# Designing a minibinder against a Devosia acetyltransferase

The chemical problem at this site was to cover exposed aromatic and aliphatic side chains while accommodating the carboxylates and arginines scattered among them. Burying a hydrophobic surface is usually favorable, but taking water away from a neighboring charge can cancel the benefit. The target was a GNAT family N-acetyltransferase from Devosia sp., possibly one domain of the full protein. All structures and binding outcomes here were predicted by computation, and none was measured.

Target sequence: MLRLKPLDASDLPIVEPWFDDTETQRWLGGREWPALGFSLQGPDRQLYLALDETTPVGLLDCETYPDNNASFAVLTAPEMRNRGIGRAILSAFMAEPAYSHISRFFAGIERGNVASAALMLSCSFVEGEEDEDGFIDFEYRRS

Starting binder, 63 residues: MSDESNRRPAFRLMTLVMRAGPEFDREGATKEEISELLDERFGLNEEERRIAEIFLDIYFASR

Predicted complex (target, then binder):
């Protein structure tokens, strides 16, 4: 079962090499991405390291809002893609007791990011409309 | 309602600035010029400018 741990400074050298991957750079960014996410952690933002037992398998960045919405981005470690890990990370996040009050989860998926769009659809997220920056919000609502 | 009620999620802003910032650096812009260029390109609000500045600090410290 996957566990989400708030990222700490000692995790940065472990996850930064994932951002040398071309696909990761295309849709997210370079090694600055986890460092920035770490720096922005606070009451309404967390960057999580996803662990399968002791093995790092991905990251989840989230932001919560006063209206009980949460935005997120999920990354599977490049060497572990296409193994259902992204779905497992997202399921673990949405099941966290800390987010039991969240009624709407959403992610902005950039046009052309077929793998991420497929992941969202596989998790029963609903595709929204494309915005002017080329992002499509996928959302999941619950009571 | 303020302009802040319509801001992008931080992740979306991070994606935009992490692409544009290094492009401006490669074109020879200084850190201060990049900050202005990002603001002009994306119409950054106050919080978004703070996030962009943190990114630029990280980027220039590591390059």
């Amino acid at each position: 079962m996957l566990r989400l741990k708030p990222l700490d400074a000692s995790d940065l050298p472990i996850v930064e090499p994932w951002f040398d991957d071309t696909e990761t750079q295309r849709w997210l960014g370079g090694r600055e991405w986890p460092a920035l996410g770490f720096s922005l952690q606070g009451p309404d933002r967390q960057l999580y390291l996803a662990l399968d037992e002791t093995t790092p398998v991905g990251l989840l960045d989230c932001e919560t809002y006063p209206d009980n919405n949460a935005s997120f981005a999920v990354l599977t470690a490049p060497e572990m893609r296409n193994r259902g890990i992204g779905r497992a990370i997202l399921s673990a996040f949405m099941a966290e007791p800390a987010y039991s009050h969240i009624s709407r989860f959403f992610a902005g998926i950039e046009r052309g990011n077929v793998a991420s769009a497929a992941l969202m659809l596989s998790c029963s997220f609903v595709e929204g409309e494309e915005d002017e920056d080329g992002f499509i919000d996928f959302e999941y609502r619950r009571s | 309602m303020s302009d802040e009620s319509n801001r992008r999620p931080a992740f979306r802003l991070m994606t935009l600035v992490m692409r544009a910032g290094p492009e401006f650096d490669r074109e020879g812009a200084t850190k201060e010029e990049i900050s202005e260029l990002l603001d002009e390109r994306f119409g950054l609000n106050e919080e978004e400018r703070r996030i962009a500045e943190i990114f630029l600090d990280i980027y220039f410290a590591s390059r």

The binder's first helix lay between the target's helical patch around Trp33 and Leu36 and its strands carrying Glu110 and Phe135. The loop before that helix reached the target's Phe106, and the third helix ran past the target's Glu32, Leu36 and Leu40. At each step a script changed several binder residues, and the variant was compared with the reference, the best design up to then.

## Step 1: threonine 15 to valine, phenylalanine 55 to asparagine, tyrosine 59 to tryptophan

Thr15, in the first helix, rested on the target's Phe135. In the third helix, Phe55 lay against the target's Glu32, which Tyr59 only grazed. In predicted binding, the reference had a large advantage over this variant.

Val15 added the target's Leu28 to its contacts, Asn55 moved to Leu36, and Trp59 remained marginal. Putting an amide against a leucine may have been costly, though the three changes could not be separated.

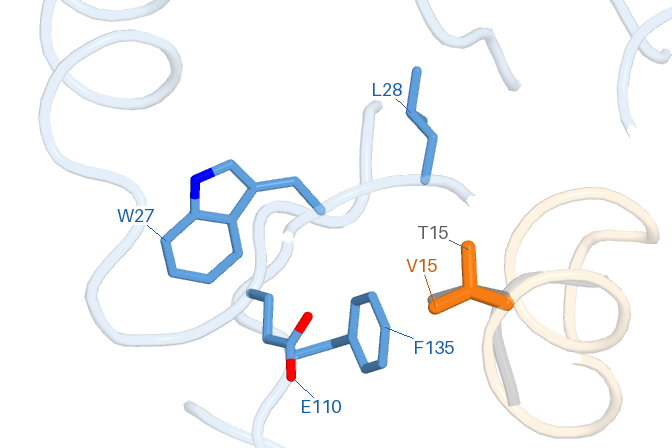
Threonine 15 to valine near Leu28 and Phe135, with the old side chain gray, the new one orange and target residues blue. Dashes in these pictures mark polar contacts in a single prediction; only those that persist from model to model count as bonds in the text.

## Step 2: arginine 8 to histidine, arginine 19 to glutamine

Arg8, in the loop, brushed the target's Asp133. Arg19, in the first helix, paired with the target's Glu110 and hydrogen-bonded to the Arg26 backbone. The changes were predicted to impair binding.

His8 stayed peripheral, while Gln19 kept neither bond. Losing the positive charge beside Glu110 seemed the likeliest cause.

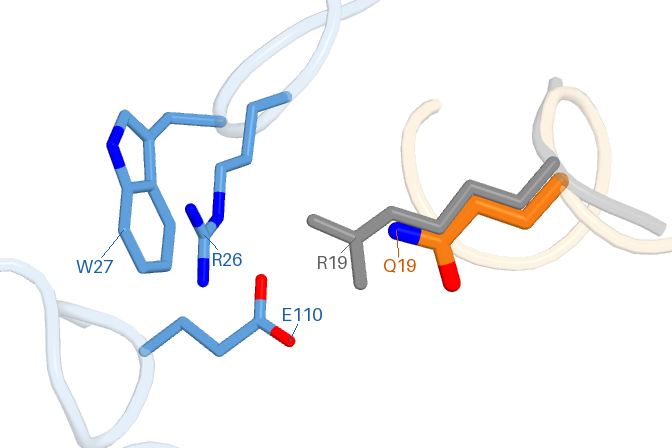
Arginine 19 to glutamine beside the target's Arg26, Trp27 and Glu110.

## Step 3: arginine 7 to histidine, alanine 10 to phenylalanine, phenylalanine 55 to alanine

Arg7 had no stable partner. Ala10, early in the first helix, touched the target's Arg45 and made a backbone hydrogen bond to Glu63, while Phe55 covered Glu32. I'd call this set a heavy loser for predicted binding.

His7 reached the target's Tyr65 and Phe10 spread across Leu36, Gly37 and Leu40, but Ala55 hardly reached the target and the binder's Met18 left Trp33. The new contacts apparently did not repay the lost packing.

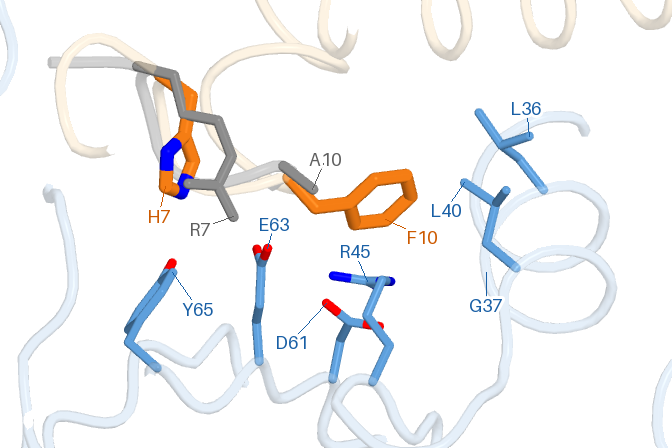
Alanine 10 to phenylalanine and arginine 7 to histidine, with the target's Leu36, Leu40, Arg45, Glu63 and Tyr65.

## Step 4: arginine 7 to glycine, methionine 14 to glutamate, isoleucine 51 to glutamate, tyrosine 59 to tryptophan

Met14, in the first helix, sat on the target's Trp33 and Leu36, and Ile51, in the third, on Leu40. Arg7 and Tyr59 contributed little direct contact. For this variant, computed binding was much lower.

It could not be placed reliably on the target. Carboxylates are expensive to bury against hydrophobic groups, which offered a plausible explanation.

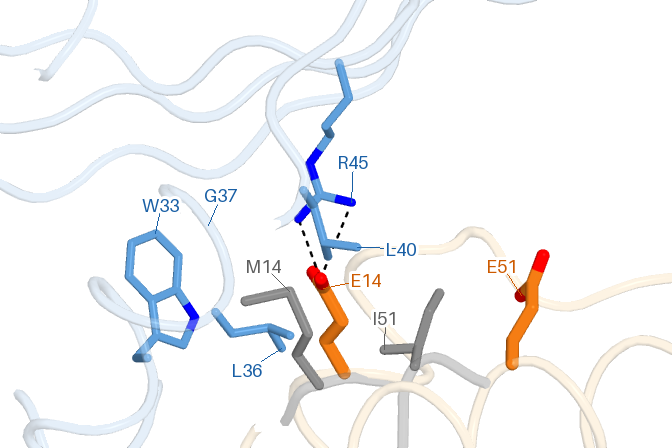
Methionine 14 and isoleucine 51 to glutamate, with the target's Trp33, Leu36 and Leu40.

## Step 5: proline 9 to glutamate, methionine 14 to lysine

Pro9, just before the first helix, lay on the target's Ser71 and Phe106, and Met14 on Trp33 and Leu36. For predicted binding, the pair was about neutral.

Glu9 retained only Phe106. Lys14 preserved methionine's packing, hydrogen-bonded to the Trp33 backbone and paired with the target's Asp61. Those gains may have offset its nearness to the positive Arg45 and the loss of the binder's Ala10 contacts.

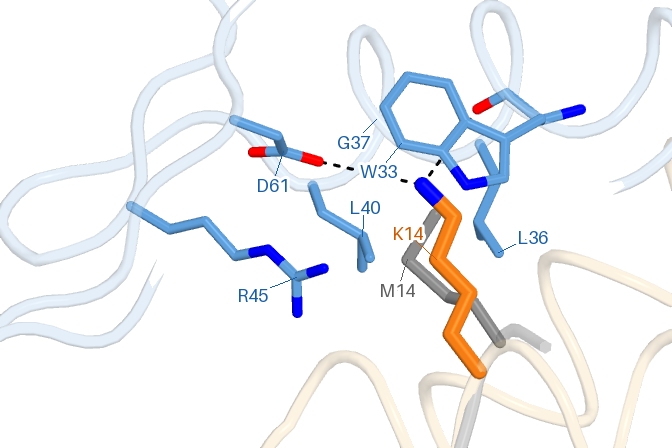
Methionine 14 to lysine among the target's Trp33, Leu36, Arg45 and Asp61.

## Step 6: arginine 12 to lysine, arginine 19 to lysine

Arg12, in the first helix, bridged the target's Asp131 and Asp137 and leaned on Phe135. Arg19 held Glu110 and the Arg26 backbone. The computed call was that binding stayed essentially flat.

Lys12 exchanged Asp137 for Asp133, and Lys19 reproduced both of arginine's bonds. A simple ammonium group seemed an adequate substitute at both positions.

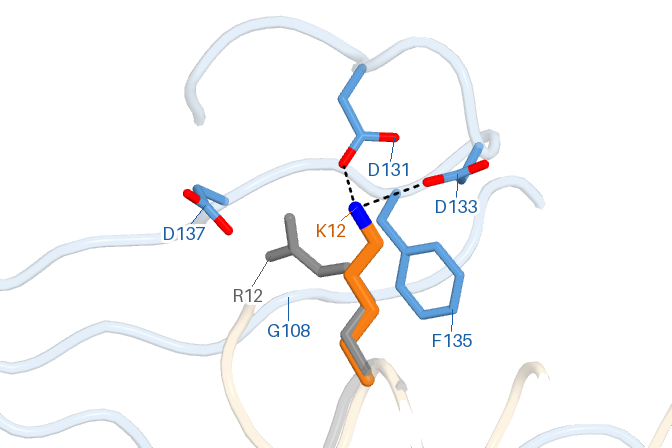
Arginine 12 to lysine near the target's Asp131, Asp133, Phe135 and Asp137.

## Step 7: arginine 12 to methionine, arginine 19 to leucine, tyrosine 59 to threonine

Both arginines formed salt bridges with the target, and Tyr59 skimmed its Glu32. Set against this variant, the reference won by a wide margin in modelled binding.

No trustworthy complex emerged. The loss of the Glu110 partner, as in step 2, was one suspect, but either of the other changes could have contributed.

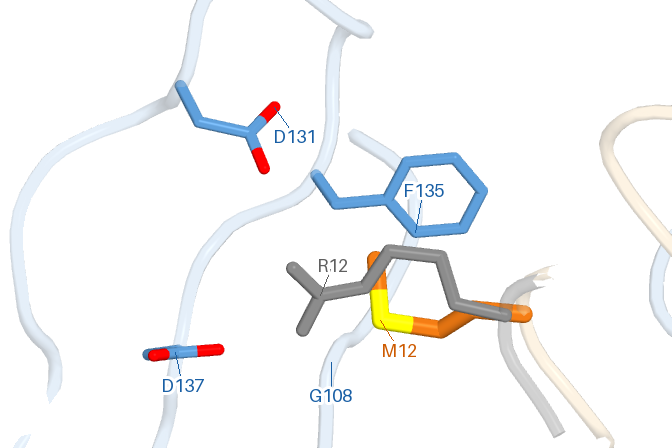
Arginine 12 to methionine, with the target's Asp131, Phe135 and Asp137.

## Step 8: leucine 16 to alanine, methionine 18 to leucine

In the first helix, Leu16 touched the target's Asp133, and Met18 stretched over Gly29, Glu32 and Trp33. By the prediction, these changes probably weakened binding.

Ala16 made no lasting contact, Leu18 kept only Trp33, and the binder's Thr15 slipped off Phe135. Thinner packing on both sides of the helix may have been responsible.

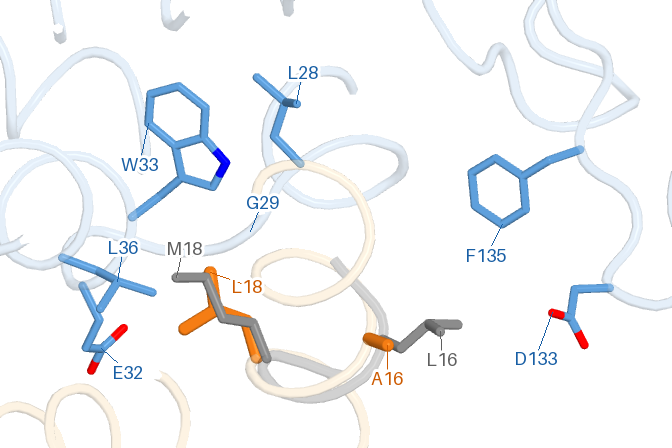
Methionine 18 to leucine and leucine 16 to alanine, with the target's Gly29, Glu32, Trp33 and Asp133.

## Step 9: alanine 10 to isoleucine, arginine 12 to leucine, arginine 50 to methionine, isoleucine 51 to leucine

Ala10 met the target's Arg45 and Glu63, and Arg12 its aspartates and Phe135. In the third helix, Ile51 rested on the target's Leu40, with Arg50 just within reach. I'd count this combination a loser for predicted binding.

Ile10 added packing on Glu63 and Leu12 lay on Gly108 and Phe135, but Met50 and Leu51 had no stable contacts. The binder's Arg19 also lost its bond to the Arg26 backbone, so the cost may have been spread widely.

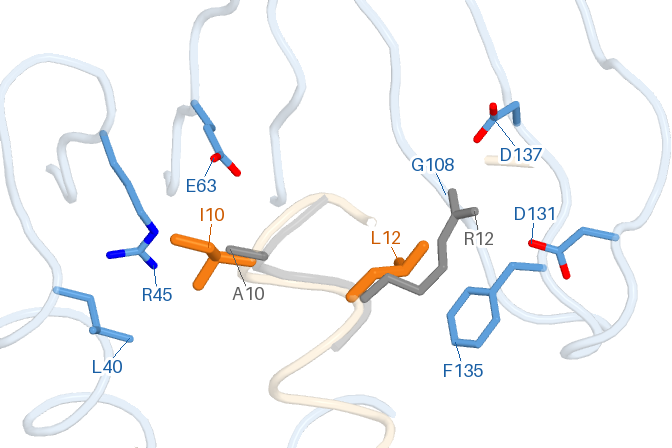
Arginine 12 to leucine and alanine 10 to isoleucine, with the target's Arg45, Glu63, Gly108 and Phe135.

## Step 10: arginine 12 to histidine, threonine 15 to phenylalanine, methionine 18 to leucine, tyrosine 59 to lysine

Arg12 and Thr15 shared the target's Phe135, Met18 covered Gly29, Glu32 and Trp33, and Tyr59 sat at the edge of Glu32. Expected binding for this set was far lower.

His12 hydrogen-bonded to Asp133 and Phe15 reached Trp27 and Glu110, while Leu18 and Lys59 made only glancing contact. The binder's Pro9 left Phe106 and its Ala10 left Arg45 and Glu63, suggesting that the ring at 15 had displaced the helix.

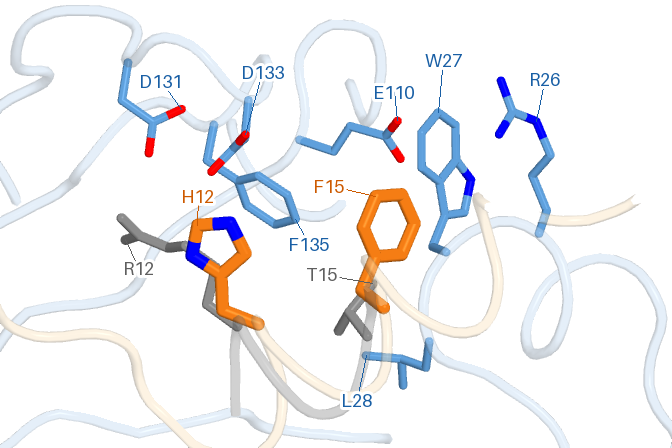
Arginine 12 to histidine and threonine 15 to phenylalanine, with the target's Trp27, Glu110, Asp133 and Phe135.

## Step 11: phenylalanine 11 to serine, arginine 19 to lysine

Phe11, in the first helix, pressed against the target's Leu28, Trp33 and Ala73, and Arg19 held Glu110 and the Arg26 backbone. For modelled binding, the pair was beneficial, and it became the reference.

Ser11 scarcely met the target, and Lys19 kept both bonds. Elsewhere, the binder's Thr15 gained a hydrogen bond to the Leu28 backbone and its Arg8 paired with Asp133. Removing the ring may have let the helix settle, although neither change was tested alone.

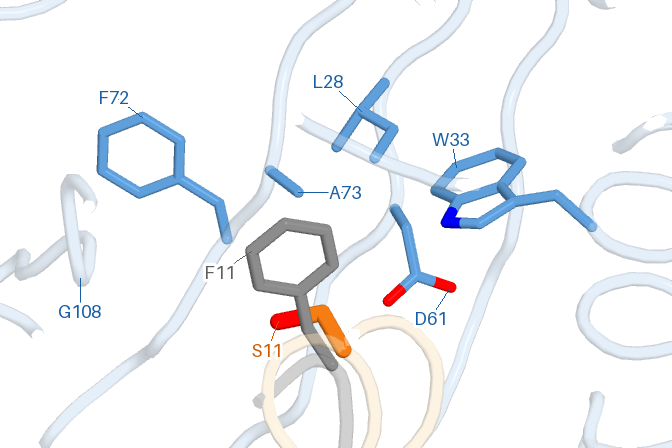
Phenylalanine 11 to serine among the target's Leu28, Trp33, Asp61, Phe72 and Ala73.

## Step 12: methionine 1 to valine, alanine 10 to isoleucine, phenylalanine 55 to methionine, serine 62 to methionine

Met1 had no regular partner, and Ala10 met the target's Arg45 and Glu63. From the third helix, Phe55 lay on the target's Glu32 and Ser62 brushed it. The prediction put binding up, and all four changes were carried forward.

Ile10 and Met55 both reached the target's Leu40, Met55 also covered Leu36, and Met62 lay on Glu32 and Ala35. Val1 stayed peripheral. The binder's Thr15 traded its Leu28 hydrogen bond for one to Trp33. Broader hydrophobic coverage was the likely benefit, though Ile10 had also appeared in the losing set of step 9.

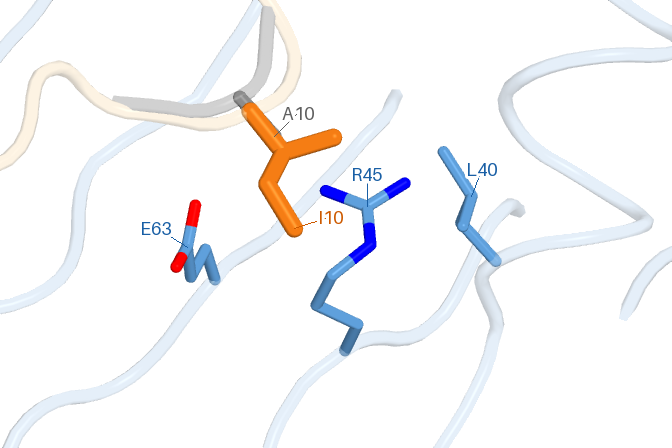
Alanine 10 to isoleucine beside the target's Leu40, Arg45 and Glu63.

## Step 13: arginine 7 to tyrosine, proline 9 to phenylalanine, phenylalanine 42 to histidine

Arg7 now paired with the target's Glu63, Pro9 lay on Ser71 and Phe106, and Phe42, in the second helix, grazed Asp133. On predicted binding, the advantage went strongly to the reference.

Tyr7 gave up the salt bridge, Phe9 found no new partners, and His42 hydrogen-bonded to Asp133. The binder's Thr15 lost its bond to Trp33. Bulk at position 9 may have disturbed the seating of the helix.

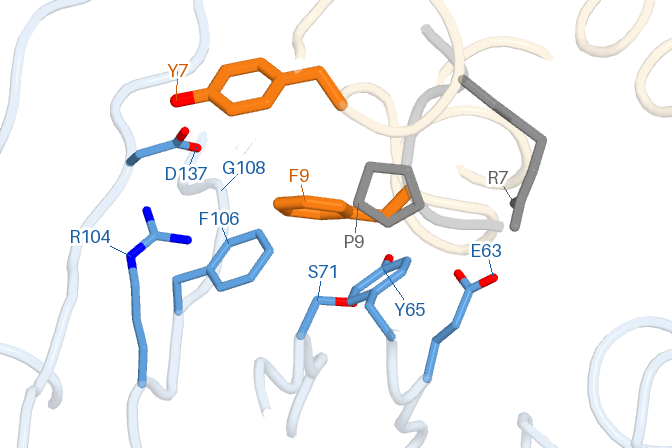
Proline 9 to phenylalanine and arginine 7 to tyrosine, with the target's Glu63, Ser71, Phe106 and Asp137.

## Step 14: methionine 14 to isoleucine, lysine 19 to glutamate

Met14 covered the target's Trp33, Leu36 and Gly37. Lys19 paired with Glu110, bonded to the Arg26 backbone and leaned on Arg26 and Leu28. These changes were computed to impair binding.

Ile14 lost Gly37, and Glu19 replaced all of lysine's interactions with a negative charge close to Glu110. That repulsion was the more obvious explanation.

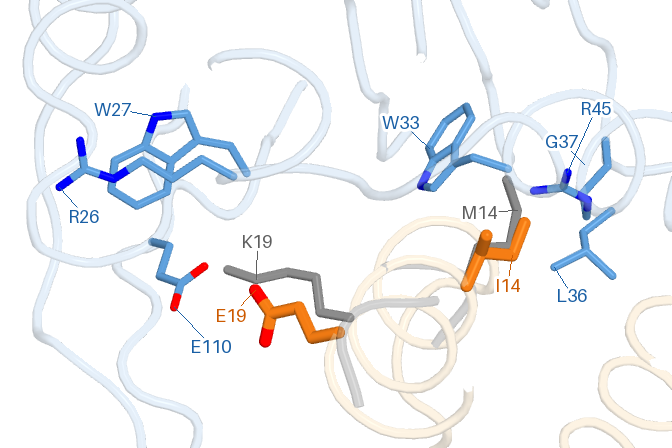
Methionine 14 to isoleucine and lysine 19 to glutamate, with the target's Arg26, Trp33, Leu36 and Glu110.

## Step 15: arginine 7 to alanine, leucine 16 to tyrosine, phenylalanine 42 to valine

Arg7 paired with the target's Glu63, Leu16 rested on Phe135, and Phe42 was barely in reach of Asp133. I'd call the set roughly neutral for predicted binding, so the reference stayed.

Ala7 lost the salt bridge and Val42 remained marginal. Tyr16 kept Phe135 and added packing and a hydrogen bond with Asp133. Either that compensated, or the Arg7 bridge was worth little.

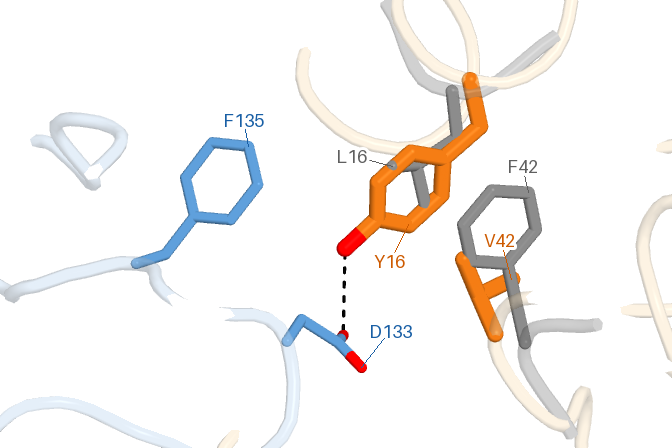
Leucine 16 to tyrosine and phenylalanine 42 to valine near the target's Asp133 and Phe135.

## Step 16: arginine 12 to glutamine, methionine 18 to serine, aspartate 39 to alanine

Arg12 engaged the target's Asp131, Asp133, Asp137 and Phe135, and Met18 lay on Glu32, Trp33 and Leu36. Asp39, in the second helix, had no consistent contact. For this trio, modelled binding was higher, and it became the reference.

Gln12 kept only Phe135, and Ala39 stayed clear of the target. Ser18 tucked against Gly29 and hydrogen-bonded to Glu32 and the Gly30 backbone. A small hydroxyl probably suited this glycine loop, whose backbone leucine could not have bonded to with its side chain. The Arg12 salt bridges were evidently dispensable here.

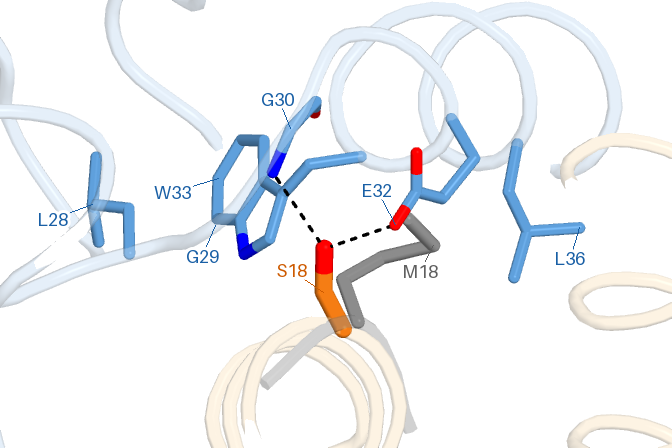
Methionine 18 to serine beside the target's Gly29, Gly30, Glu32 and Trp33.

## Step 17: proline 9 to leucine, tyrosine 59 to alanine

Pro9 sat on the target's Ser71 and Phe106, and Tyr59 now lay against Glu32. For predicted binding, the pair was severely detrimental.

Both replacements kept the same partners, so their own contacts did not explain the result. The binder's Ile10 lost its backbone bond to Glu63, however, and its Thr15 left Phe135. Proline may have helped shape the start of the helix, or tyrosine may have supported the binder's fold.

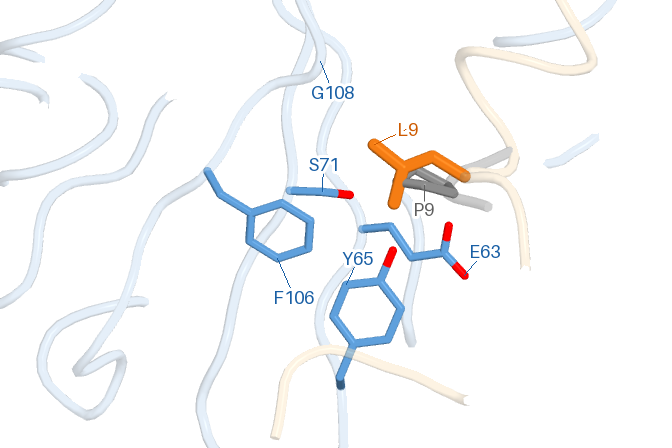
Proline 9 to leucine near the target's Glu63, Ser71 and Phe106.

## Step 18: threonine 15 to glutamate, isoleucine 51 to methionine, methionine 55 to leucine

Thr15 hydrogen-bonded to the target's Trp33 and Leu28 backbone while touching Leu28 and Phe135. Ile51 skimmed Leu36 and Leu40, and Met55 covered Glu32, Trp33 and Leu36. The computed verdict was that binding went sharply down.

Glu15 lost both hydrogen bonds and approached the like-charged Glu110. Met51 made no stable contact, and Leu55 traded Glu32 and Trp33 for Leu40. An unpaired carboxylate in the middle of the interface was probably the main liability.

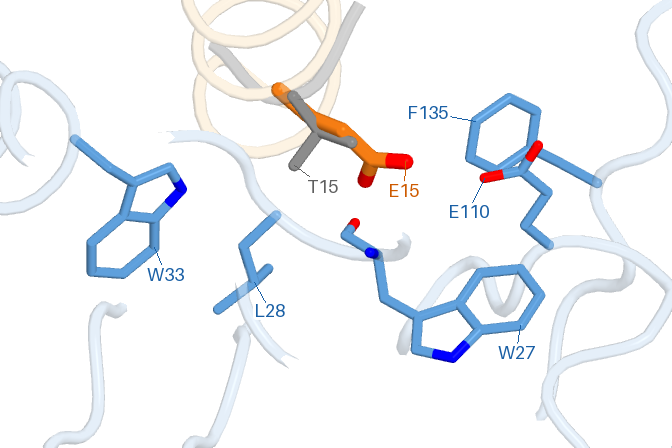
Threonine 15 to glutamate among the target's Trp27, Leu28, Trp33, Glu110 and Phe135.

## The best design and what the target asked for

The best design came from step 16 and combined the changes of steps 11, 12 and 16. Its predicted binding was far better than that of the start, and its interface was modelled with confidence.

Final sequence: VSDESNRRPISQLMTLVSKAGPEFDREGATKEEISELLAERFGLNEEERRIAEIMLDIYFAMR

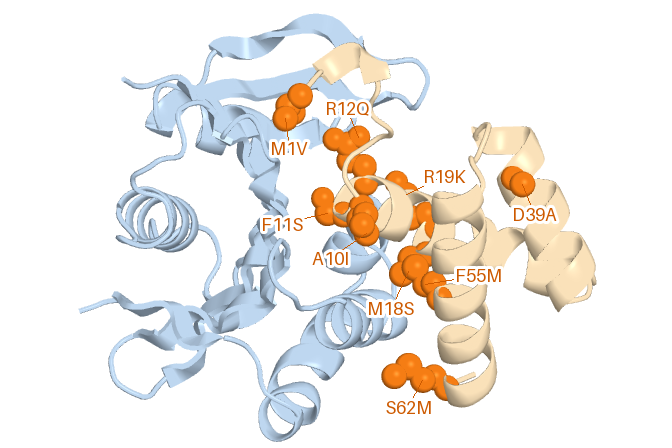
The whole final complex, with the target pale blue, the binder pale orange and side chains that differ from the start as orange spheres.

Because changes always came in groups, the preferences at single positions remained inferences. The first helix carried most of the interface. There the predictions favored small hydroxyl side chains at 11, 15 and 18: Ser11 left room, Thr15 bonded to the target's Leu28 and Trp33, and Ser18 to its Gly30 and Glu32. They also favored lysine or arginine at 19, facing the target's Glu110, whereas position 12 could do without a charge while still touching Phe135.

Around these polar contacts, the predictions favored Pro9 on the target's Phe106, Ile10 by Arg45 and Glu63, a long flexible chain at 14 over Trp33 and Leu36, and leucine or tyrosine at 16 by Phe135. On the third helix they favored Ile54, Met55 and Ile58 covering the target's Leu36, and keeping Ile51 and Tyr59, since every variant that replaced either fared worse. They argued against glutamate at 14, 15 or 19, leucine at 18, large hydrophobic residues at 9, and valine or phenylalanine in place of Thr15.